# Mutating a minibinder against the SL1 protein

The target is the SL1 protein of Lutzomyia longipalpis.

Target sequence: MNHLCFIIIALFFLVQQSLAEHPEEKCIRELARTDENCILHCTYSYYGFVDKNFRIAKKHVQKFKKILVTFDAVPKKEKKKLLEHIEACADSANADQPQTKDEKCTKINKYYRCVVDGKILPWNSYADAIIKFDKTLNV

Starting binder: ALREIIRAIRSMKSPDERAAVARTVARVVDEILDEEDDDDDEDDEERRLIRAIRKIVRIAERTDDPDLIAYALDLLARFLERLEERRR

Predicted complex (target, then binder):
Amino acid sequence: MNHLCFIIIALFFLVQQSLAEHPEEKCIRELARTDENCILHCTYSYYGFVDKNFRIAKKHVQKFKKILVTFDAVPKKEKKKLLEHIEACADSANADQPQTKDEKCTKINKYYRCVVDGKILPWNSYADAIIKFDKTLNV
Amino acid sequence: ALREIIRAIRSMKSPDERAAVARTVARVVDEILDEEDDDDDEDDEERRLIRAIRKIVRIAERTDDPDLIAYALDLLARFLERLEERRR
Repeated sequence: MNHLCFIIIALFFLVQQSLAEHPEEKCIRELARTDENCILHCTYSYYGFVDKNFRIAKKHVQKFKKILVTFDAVPKKEKKKLLEHIEACADSANADQPQTKDEKCTKINKYYRCVVDGKILPWNSYADAIIKFDKTLNV
Repeated sequence: ALREIIRAIRSMKSPDERAAVARTVARVVDEILDEEDDDDDEDDEERRLIRAIRKIVRIAERTDDPDLIAYALDLLARFLERLEERRR
């Protein structure tokens, strides 16, 4: 009896470990060996910042801005400037016509660099907001 | 030691500065983790975070793509922060 309880508890912990995996951990685990260039697209798809077809629609831009504002990456008075900045980056990325999966993933990496490389959105403010957002995800 | 690495990464304001030092930072992190890996008190989530960090280190060491390097260093800083929070 006590041995069976021990086994069941151990199996439960193994399942819990798998179920607690946040999107970035999952994307790294799945892609780091063979498709590391695509980890960002994988993560941003889970966050709703891009779609699975490597497109960045208005709803994805709005979600990205909303999360960054909600978690205080920019002052509230800068919300419009942030939206315009992300829109400009999305327009630039969407202008590409990548042919291969690797080129499509590179497009999303450049989108990230455009959004985060701007004076509107400093890296530390972005990083802090993403950490807070990721903690809210039910995994 | 990892806290000093986190502070160093966060002190870099320019993406170009981050990309330029990313491999060195990744190598130092890998060495620190190797030294700490003798501790048998790690829980399962801590082990999972360390495995992810080692994968991020390999990405930063392998690629020549500056956009991916910048993202890898961003990941590294955020995952190190999570690891250090867990260890408190």

All structures and outcomes here are computed predictions, untested by experiment.

## Trial 1: K55R

Problem: Consider K55R in the binder's helix 3. Does it raise, lower or preserve binding relative to the working design, initially the starting binder?

Solution: It roughly preserves predicted binding and is not kept. K55 lies against target I28 and A32. Arginine retains the charge and both contacts and also reaches target R29, to no clear benefit here.

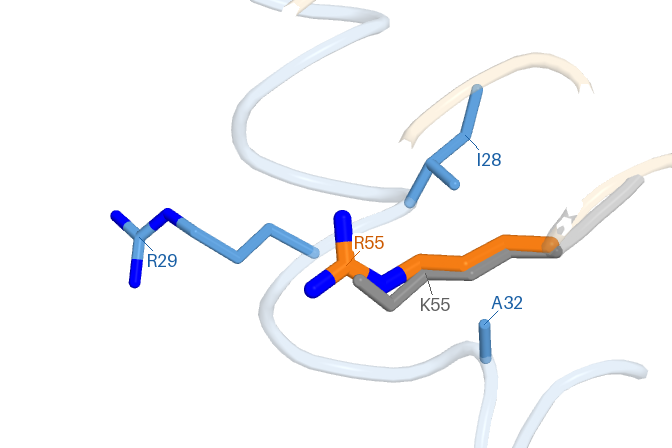
K55R beside target I28, R29 and A32, with the old side chain gray, the new one orange and target residues blue. The close-ups each come from a single predicted structure, whose polar contacts are dashed; the description keeps to bonds found in a majority of the models.

## Trial 2: D74Q

Problem: Tighter or looser binding after D74Q in helix 4?

Solution: Much looser, in the prediction. D74 hydrogen-bonds to target Y112 and touches W123. The longer, neutral glutamine bonds instead to the backbone of target W123 and reaches Y126 and A127. Binder I9 and R78 both lose packing, which suggests that the new contacts unsettle others.

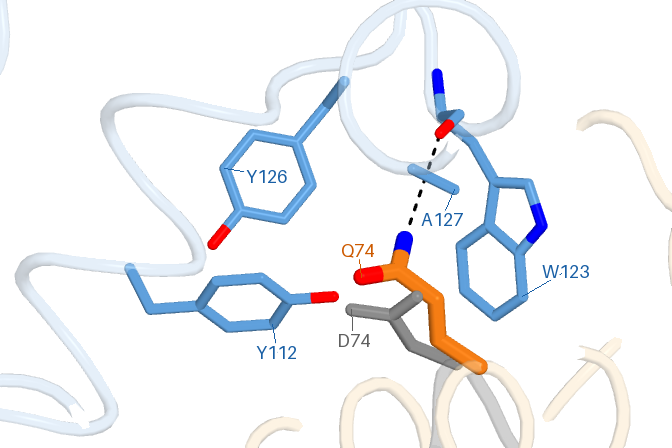
D74Q with target Y112, W123, Y126 and A127.

## Trial 3: I9L and R82W

Problem: In which direction do I9L in helix 1 and R82W in helix 4 push binding?

Solution: Sharply downward, as modelled. I9 rests on target W123, which leucine only grazes. Tryptophan at 82 lies against target H22 and K135 but gives up arginine's salt bridges to E25 and D134. Either loss could be responsible.

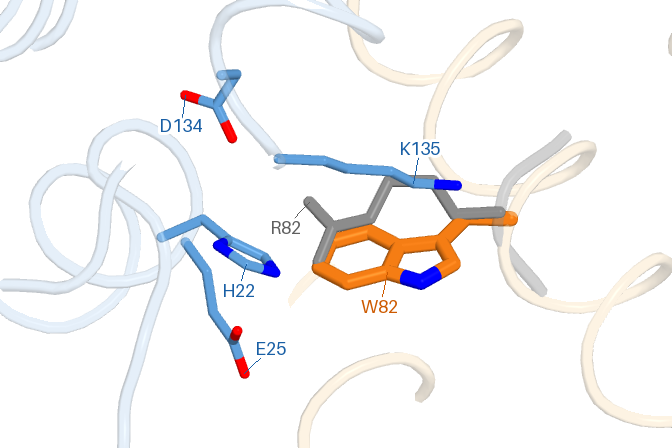
R82W with target H22, E25, D134 and K135.

## Trial 4: A52L and L75K

Problem: How do A52L in helix 3 and L75K in helix 4 alter the interaction?

Solution: The predicted interaction is greatly diminished. Beforehand, A52 brushes target I28 and L75 sits against E24 and I28. The variant cannot be placed reliably, so its contacts are unknown. Crowding at 52 and burial of a charge at 75 are both plausible causes.

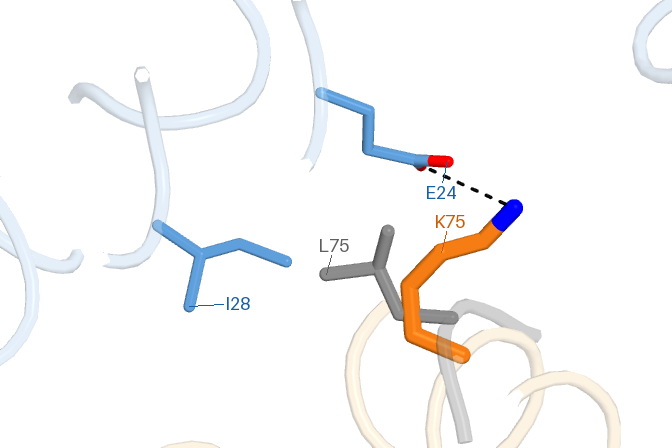
L75K with target E24 and I28.

## Trial 5: A70D and Y71P

Problem: A colleague thinks that A70D with Y71P, both in helix 4, binds more poorly than the working design. Is that so?

Solution: No, it is predicted to bind more strongly, and both mutations join the working design. A70 already touches target R113, and aspartate adds a salt bridge to it. Proline keeps tyrosine's contacts with target L40 and Y112 but loses I39. Proline usually disrupts helices, though it may be tolerated this near the start of one.

Elsewhere, binder A52 settles against target I28, while binder D74 loses its hydrogen bond to target Y112. The salt bridge is an appealing explanation, but the trial isolates neither mutation.

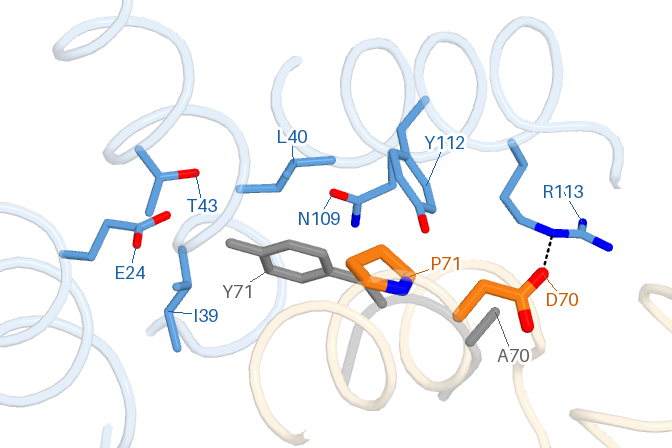
Y71P and A70D with target residues including I39, L40, Y112 and R113.

## Trial 6: K55R

Problem: Can K55R, now alongside D70 and P71, out-bind the working design?

Solution: No, the prediction is about a tie, so K55 stays. Arginine again adds target R29 to lysine's contacts with I28 and A32, apparently gaining little from it.

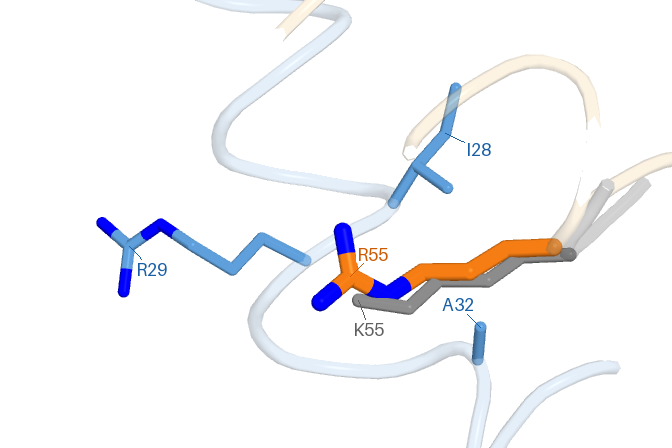
K55R with target I28, R29 and A32.

## Trial 7: L75S and R82N

Problem: Consider L75S and R82N in helix 4. Do they raise, lower or preserve binding?

Solution: They lower predicted binding greatly. L75 lightly touches target E24 and I39, while R82 hydrogen-bonds to target H22 and forms salt bridges with E24 and D134. The variant finds no dependable bound position. Serine removes hydrophobic surface and asparagine removes charge and reach, so both may contribute.

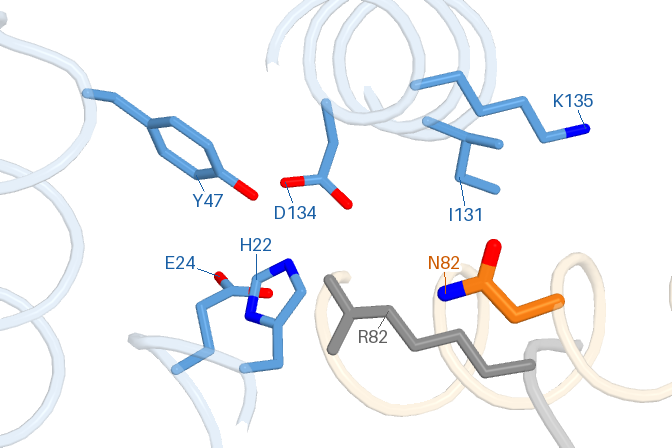
R82N, overlaid on the working design's pose, near target H22, E24 and D134.

## Trial 8: E31R

Problem: Tighter or looser binding after E31R in helix 2?

Solution: Neither, really, by the prediction, and E31 stays. Neither side chain makes lasting contact with the target, which probably explains why reversing the charge matters so little.

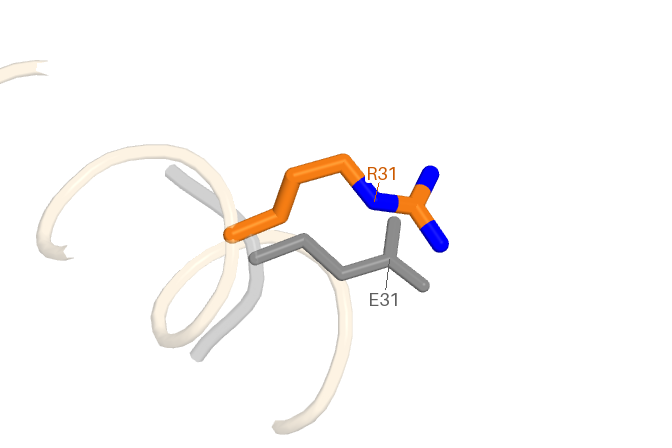
E31R, with no target residue near enough to draw.

## Trial 9: D74S

Problem: In which direction does D74S in helix 4 push binding?

Solution: Steeply downward, as computed. D74 now lies against target Y126, whereas serine touches W123. Binder D67 loses its salt bridge to target K110, and binder R78 leaves target A127. Since a longer and a shorter neutral residue both fare badly, aspartate's combination of charge and size seems to matter.

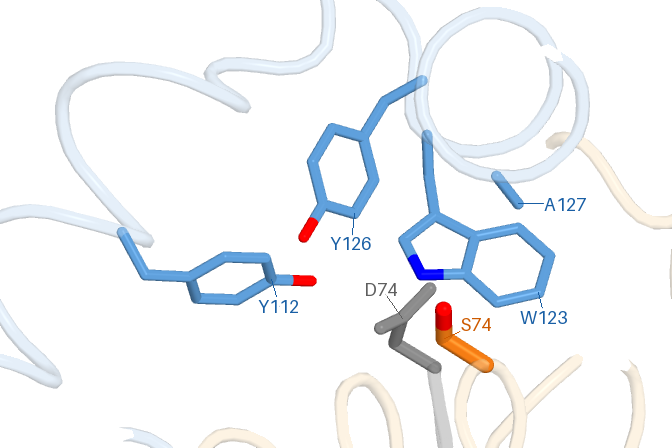
D74S with target Y112, W123, Y126 and A127.

## Trial 10: I56M

Problem: How does I56M in helix 3 alter the interaction?

Solution: The modelled interaction is much diminished. Methionine keeps isoleucine's contact with target I28 and adds I39, but binder R18 and R78 lose their packing against target W123 and A127, respectively. A long, flexible chain may fit this spot less well than a compact, branched one.

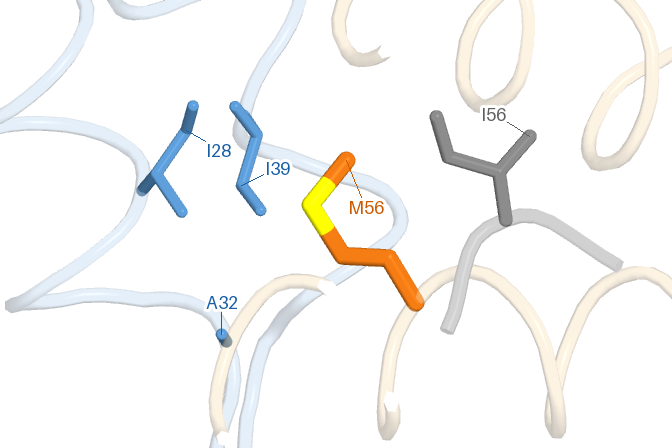
I56M with target I28, A32 and I39.

## Trial 11: D70K

Problem: Does D70K in helix 4 weaken binding, as a colleague suspects?

Solution: Yes, predicted binding is far weaker. D70 forms a salt bridge with target R113, and lysine would put a positive charge beside that arginine. Repulsion is the likely cause, although the variant's placement is too uncertain to show it.

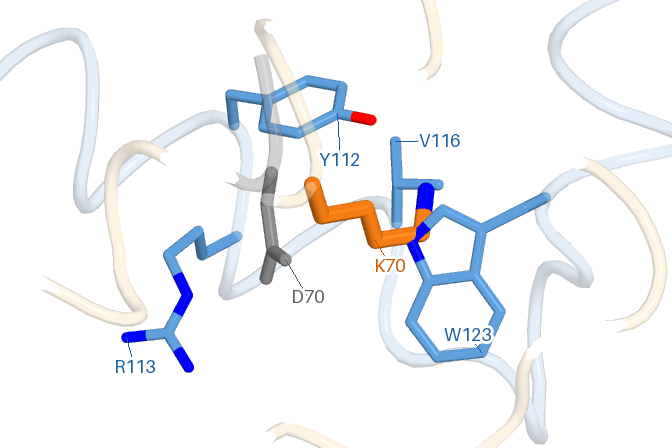
D70K, overlaid on the working design's pose, near target Y112, R113, V116 and W123.

## Trial 12: R78M

Problem: Can a variant with R78M in helix 4 out-bind the working design?

Solution: No, it is predicted to fall far short. R78 pairs with target E24 while lying across A127, I130 and I131. Methionine keeps only I131. The site appears to need both the charged tip and the reach of arginine.

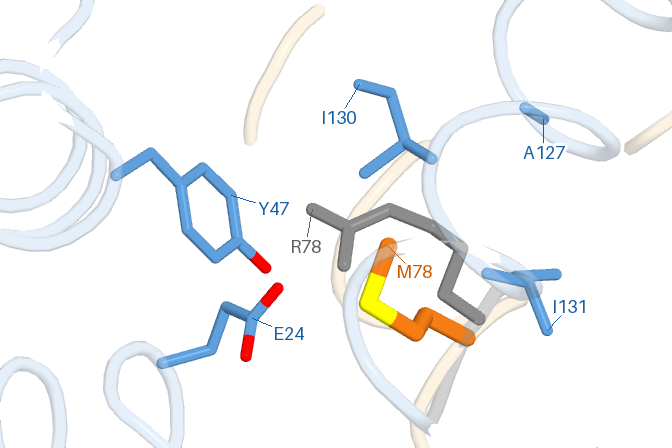
R78M with target E24, Y47, A127, I130 and I131.

## Trial 13: R82Q

Problem: Consider R82Q in helix 4. Does it raise, lower or preserve binding?

Solution: It lowers predicted binding. Glutamine has no stable hold on the target, forfeiting arginine's hydrogen bond to H22 and salt bridges to E24 and D134. This single mutation points to the value of a long, positive side chain here, consistent with the paired trials containing R82W and R82N.

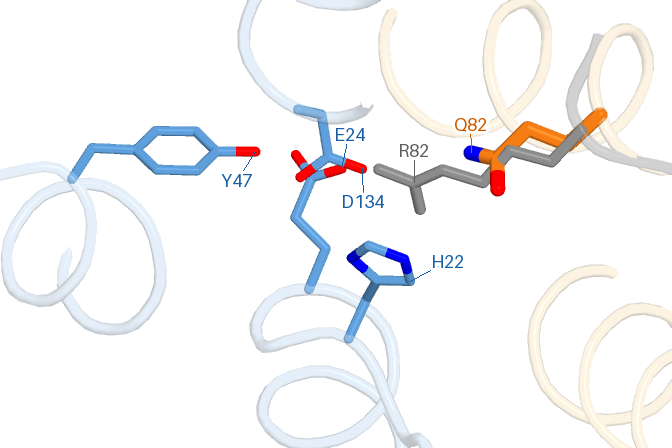
R82Q with target H22, E24, Y47 and D134.

## Trial 14: F79Q

Problem: Tighter or looser binding after F79Q in helix 4?

Solution: Tighter, as predicted by the computation, and F79Q enters the working design. Phenylalanine presses against target E24, E25 and I28. Glutamine still touches I28 and hydrogen-bonds to E24, so an amide probably suits this acidic patch better than a nonpolar ring. Nearby, binder R48 and L49 gain packing against target E21 and E25, respectively, though some packing is lost elsewhere in helix 4.

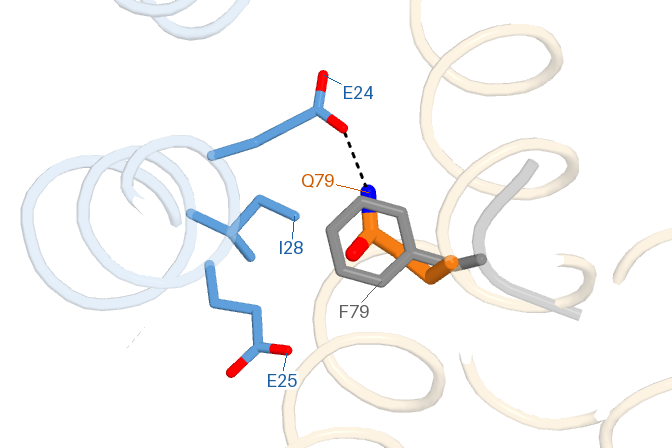
F79Q with target E24, E25 and I28.

## Trial 15: E45F

Problem: In which direction does E45F in helix 3 push binding?

Solution: Far downward, in the prediction. E45 only skims target S18 and A20, and the variant yields no trustworthy complex. Such slight contacts do not explain so large a drop.

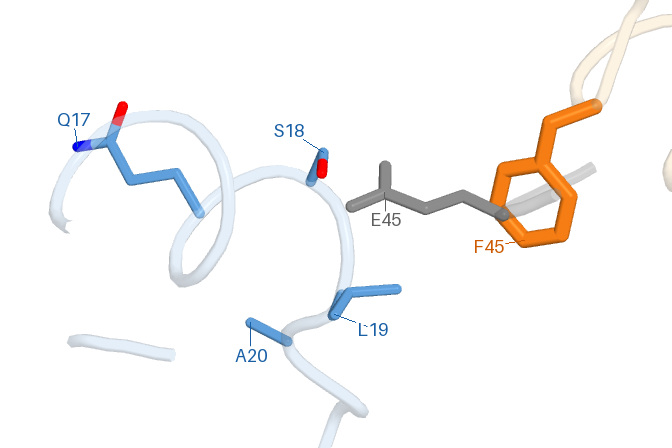
E45F, overlaid on the working design's pose, near target Q17, S18, L19 and A20.

## Trial 16: K55R

Problem: How does K55R alter the interaction now that the binder carries Q79?

Solution: The predicted interaction is enhanced, and K55R is kept. Lysine and arginine both touch target I28, R29 and A32, so local contacts do not explain the gain. Farther off, binder D74 gains packing and a hydrogen bond with target Y126. After the two earlier ties, the benefit seems to depend on the surrounding design.

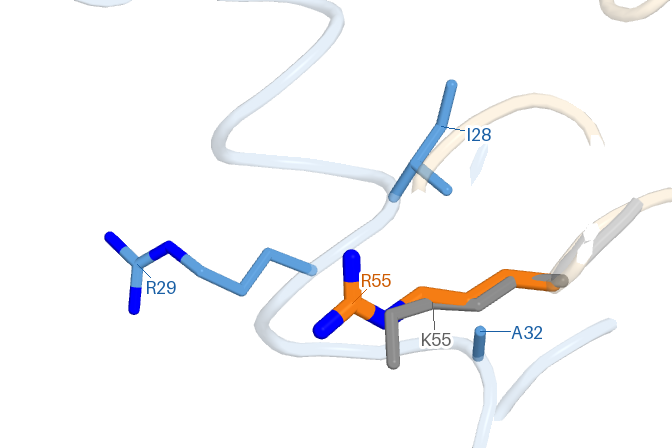
K55R with target I28, R29 and A32.

## Trial 17: D74Q and E81T

Problem: A colleague expects D74Q with E81T, both in helix 4, to bind more poorly than the working design. Does the prediction agree?

Solution: Yes, predicted binding is weaker. Glutamine trades aspartate's hydrogen bond with target Y126 for bonds to Y112 and the W123 backbone. E81 has no regular partner, and threonine merely grazes target I131. Meanwhile, binder P15 and D16 lose a backbone hydrogen bond and a salt bridge to target R113. Trial 2 casts suspicion on D74Q, but E81T is never tested alone.

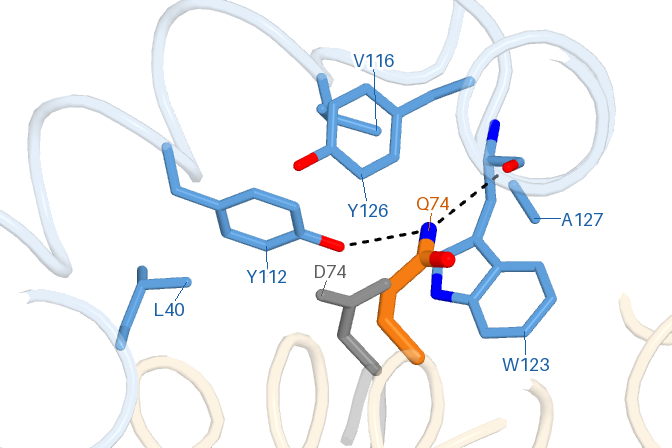
D74Q with target residues including Y112, W123, Y126 and A127.

## The resulting design

The best design comes from trial 16. It carries K55R, A70D, Y71P and F79Q and is predicted to bind far better than the starting binder.

Final sequence: ALREIIRAIRSMKSPDERAAVARTVARVVDEILDEEDDDDDEDDEERRLIRAIRRIVRIAERTDDPDLIDPALDLLARQLERLEERRR

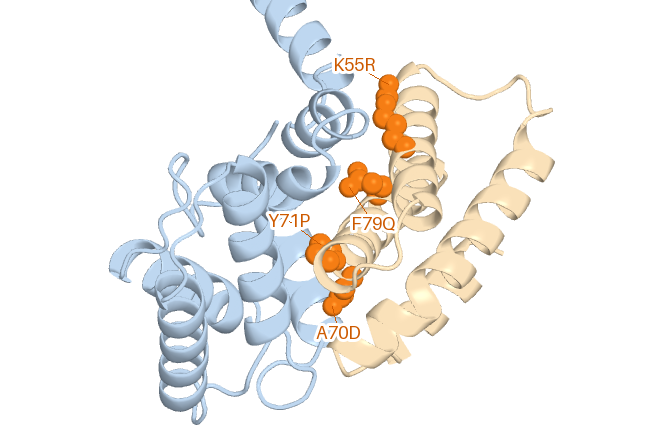
The final complex, with the target pale blue, the binder pale orange and the mutated side chains as orange spheres.

## What does SL1 want from a binder?

The predictions favor an interface carried by helix 4, with charges that complement the target. Acidic D67 and D70 at its start, helped by D16 in helix 2, face target R113. P71, introduced together with D70, rests on target L40 and Y112. Farther along, binder R78 and R82 both reach target E24, with R82 also pairing with target D134. Binder position 74 favors aspartate beside target Y112 and Y126, and position 79 favors glutamine over phenylalanine.

Helix 3 covers target I28 with A52, R55 and I56. Isoleucine is preferred to methionine at 56, while arginine beats lysine at 55 only in the design carrying Q79.

The predictions disfavor a positive charge at 70, glutamine or serine at 74, neutral replacements at 78 and 82, and phenylalanine at 45. Paired trials also advise caution with polar residues at 75, bulk at 52 and leucine at 9. A side chain that gains contacts can still lower predicted binding, so each mutation is best judged across the whole interface.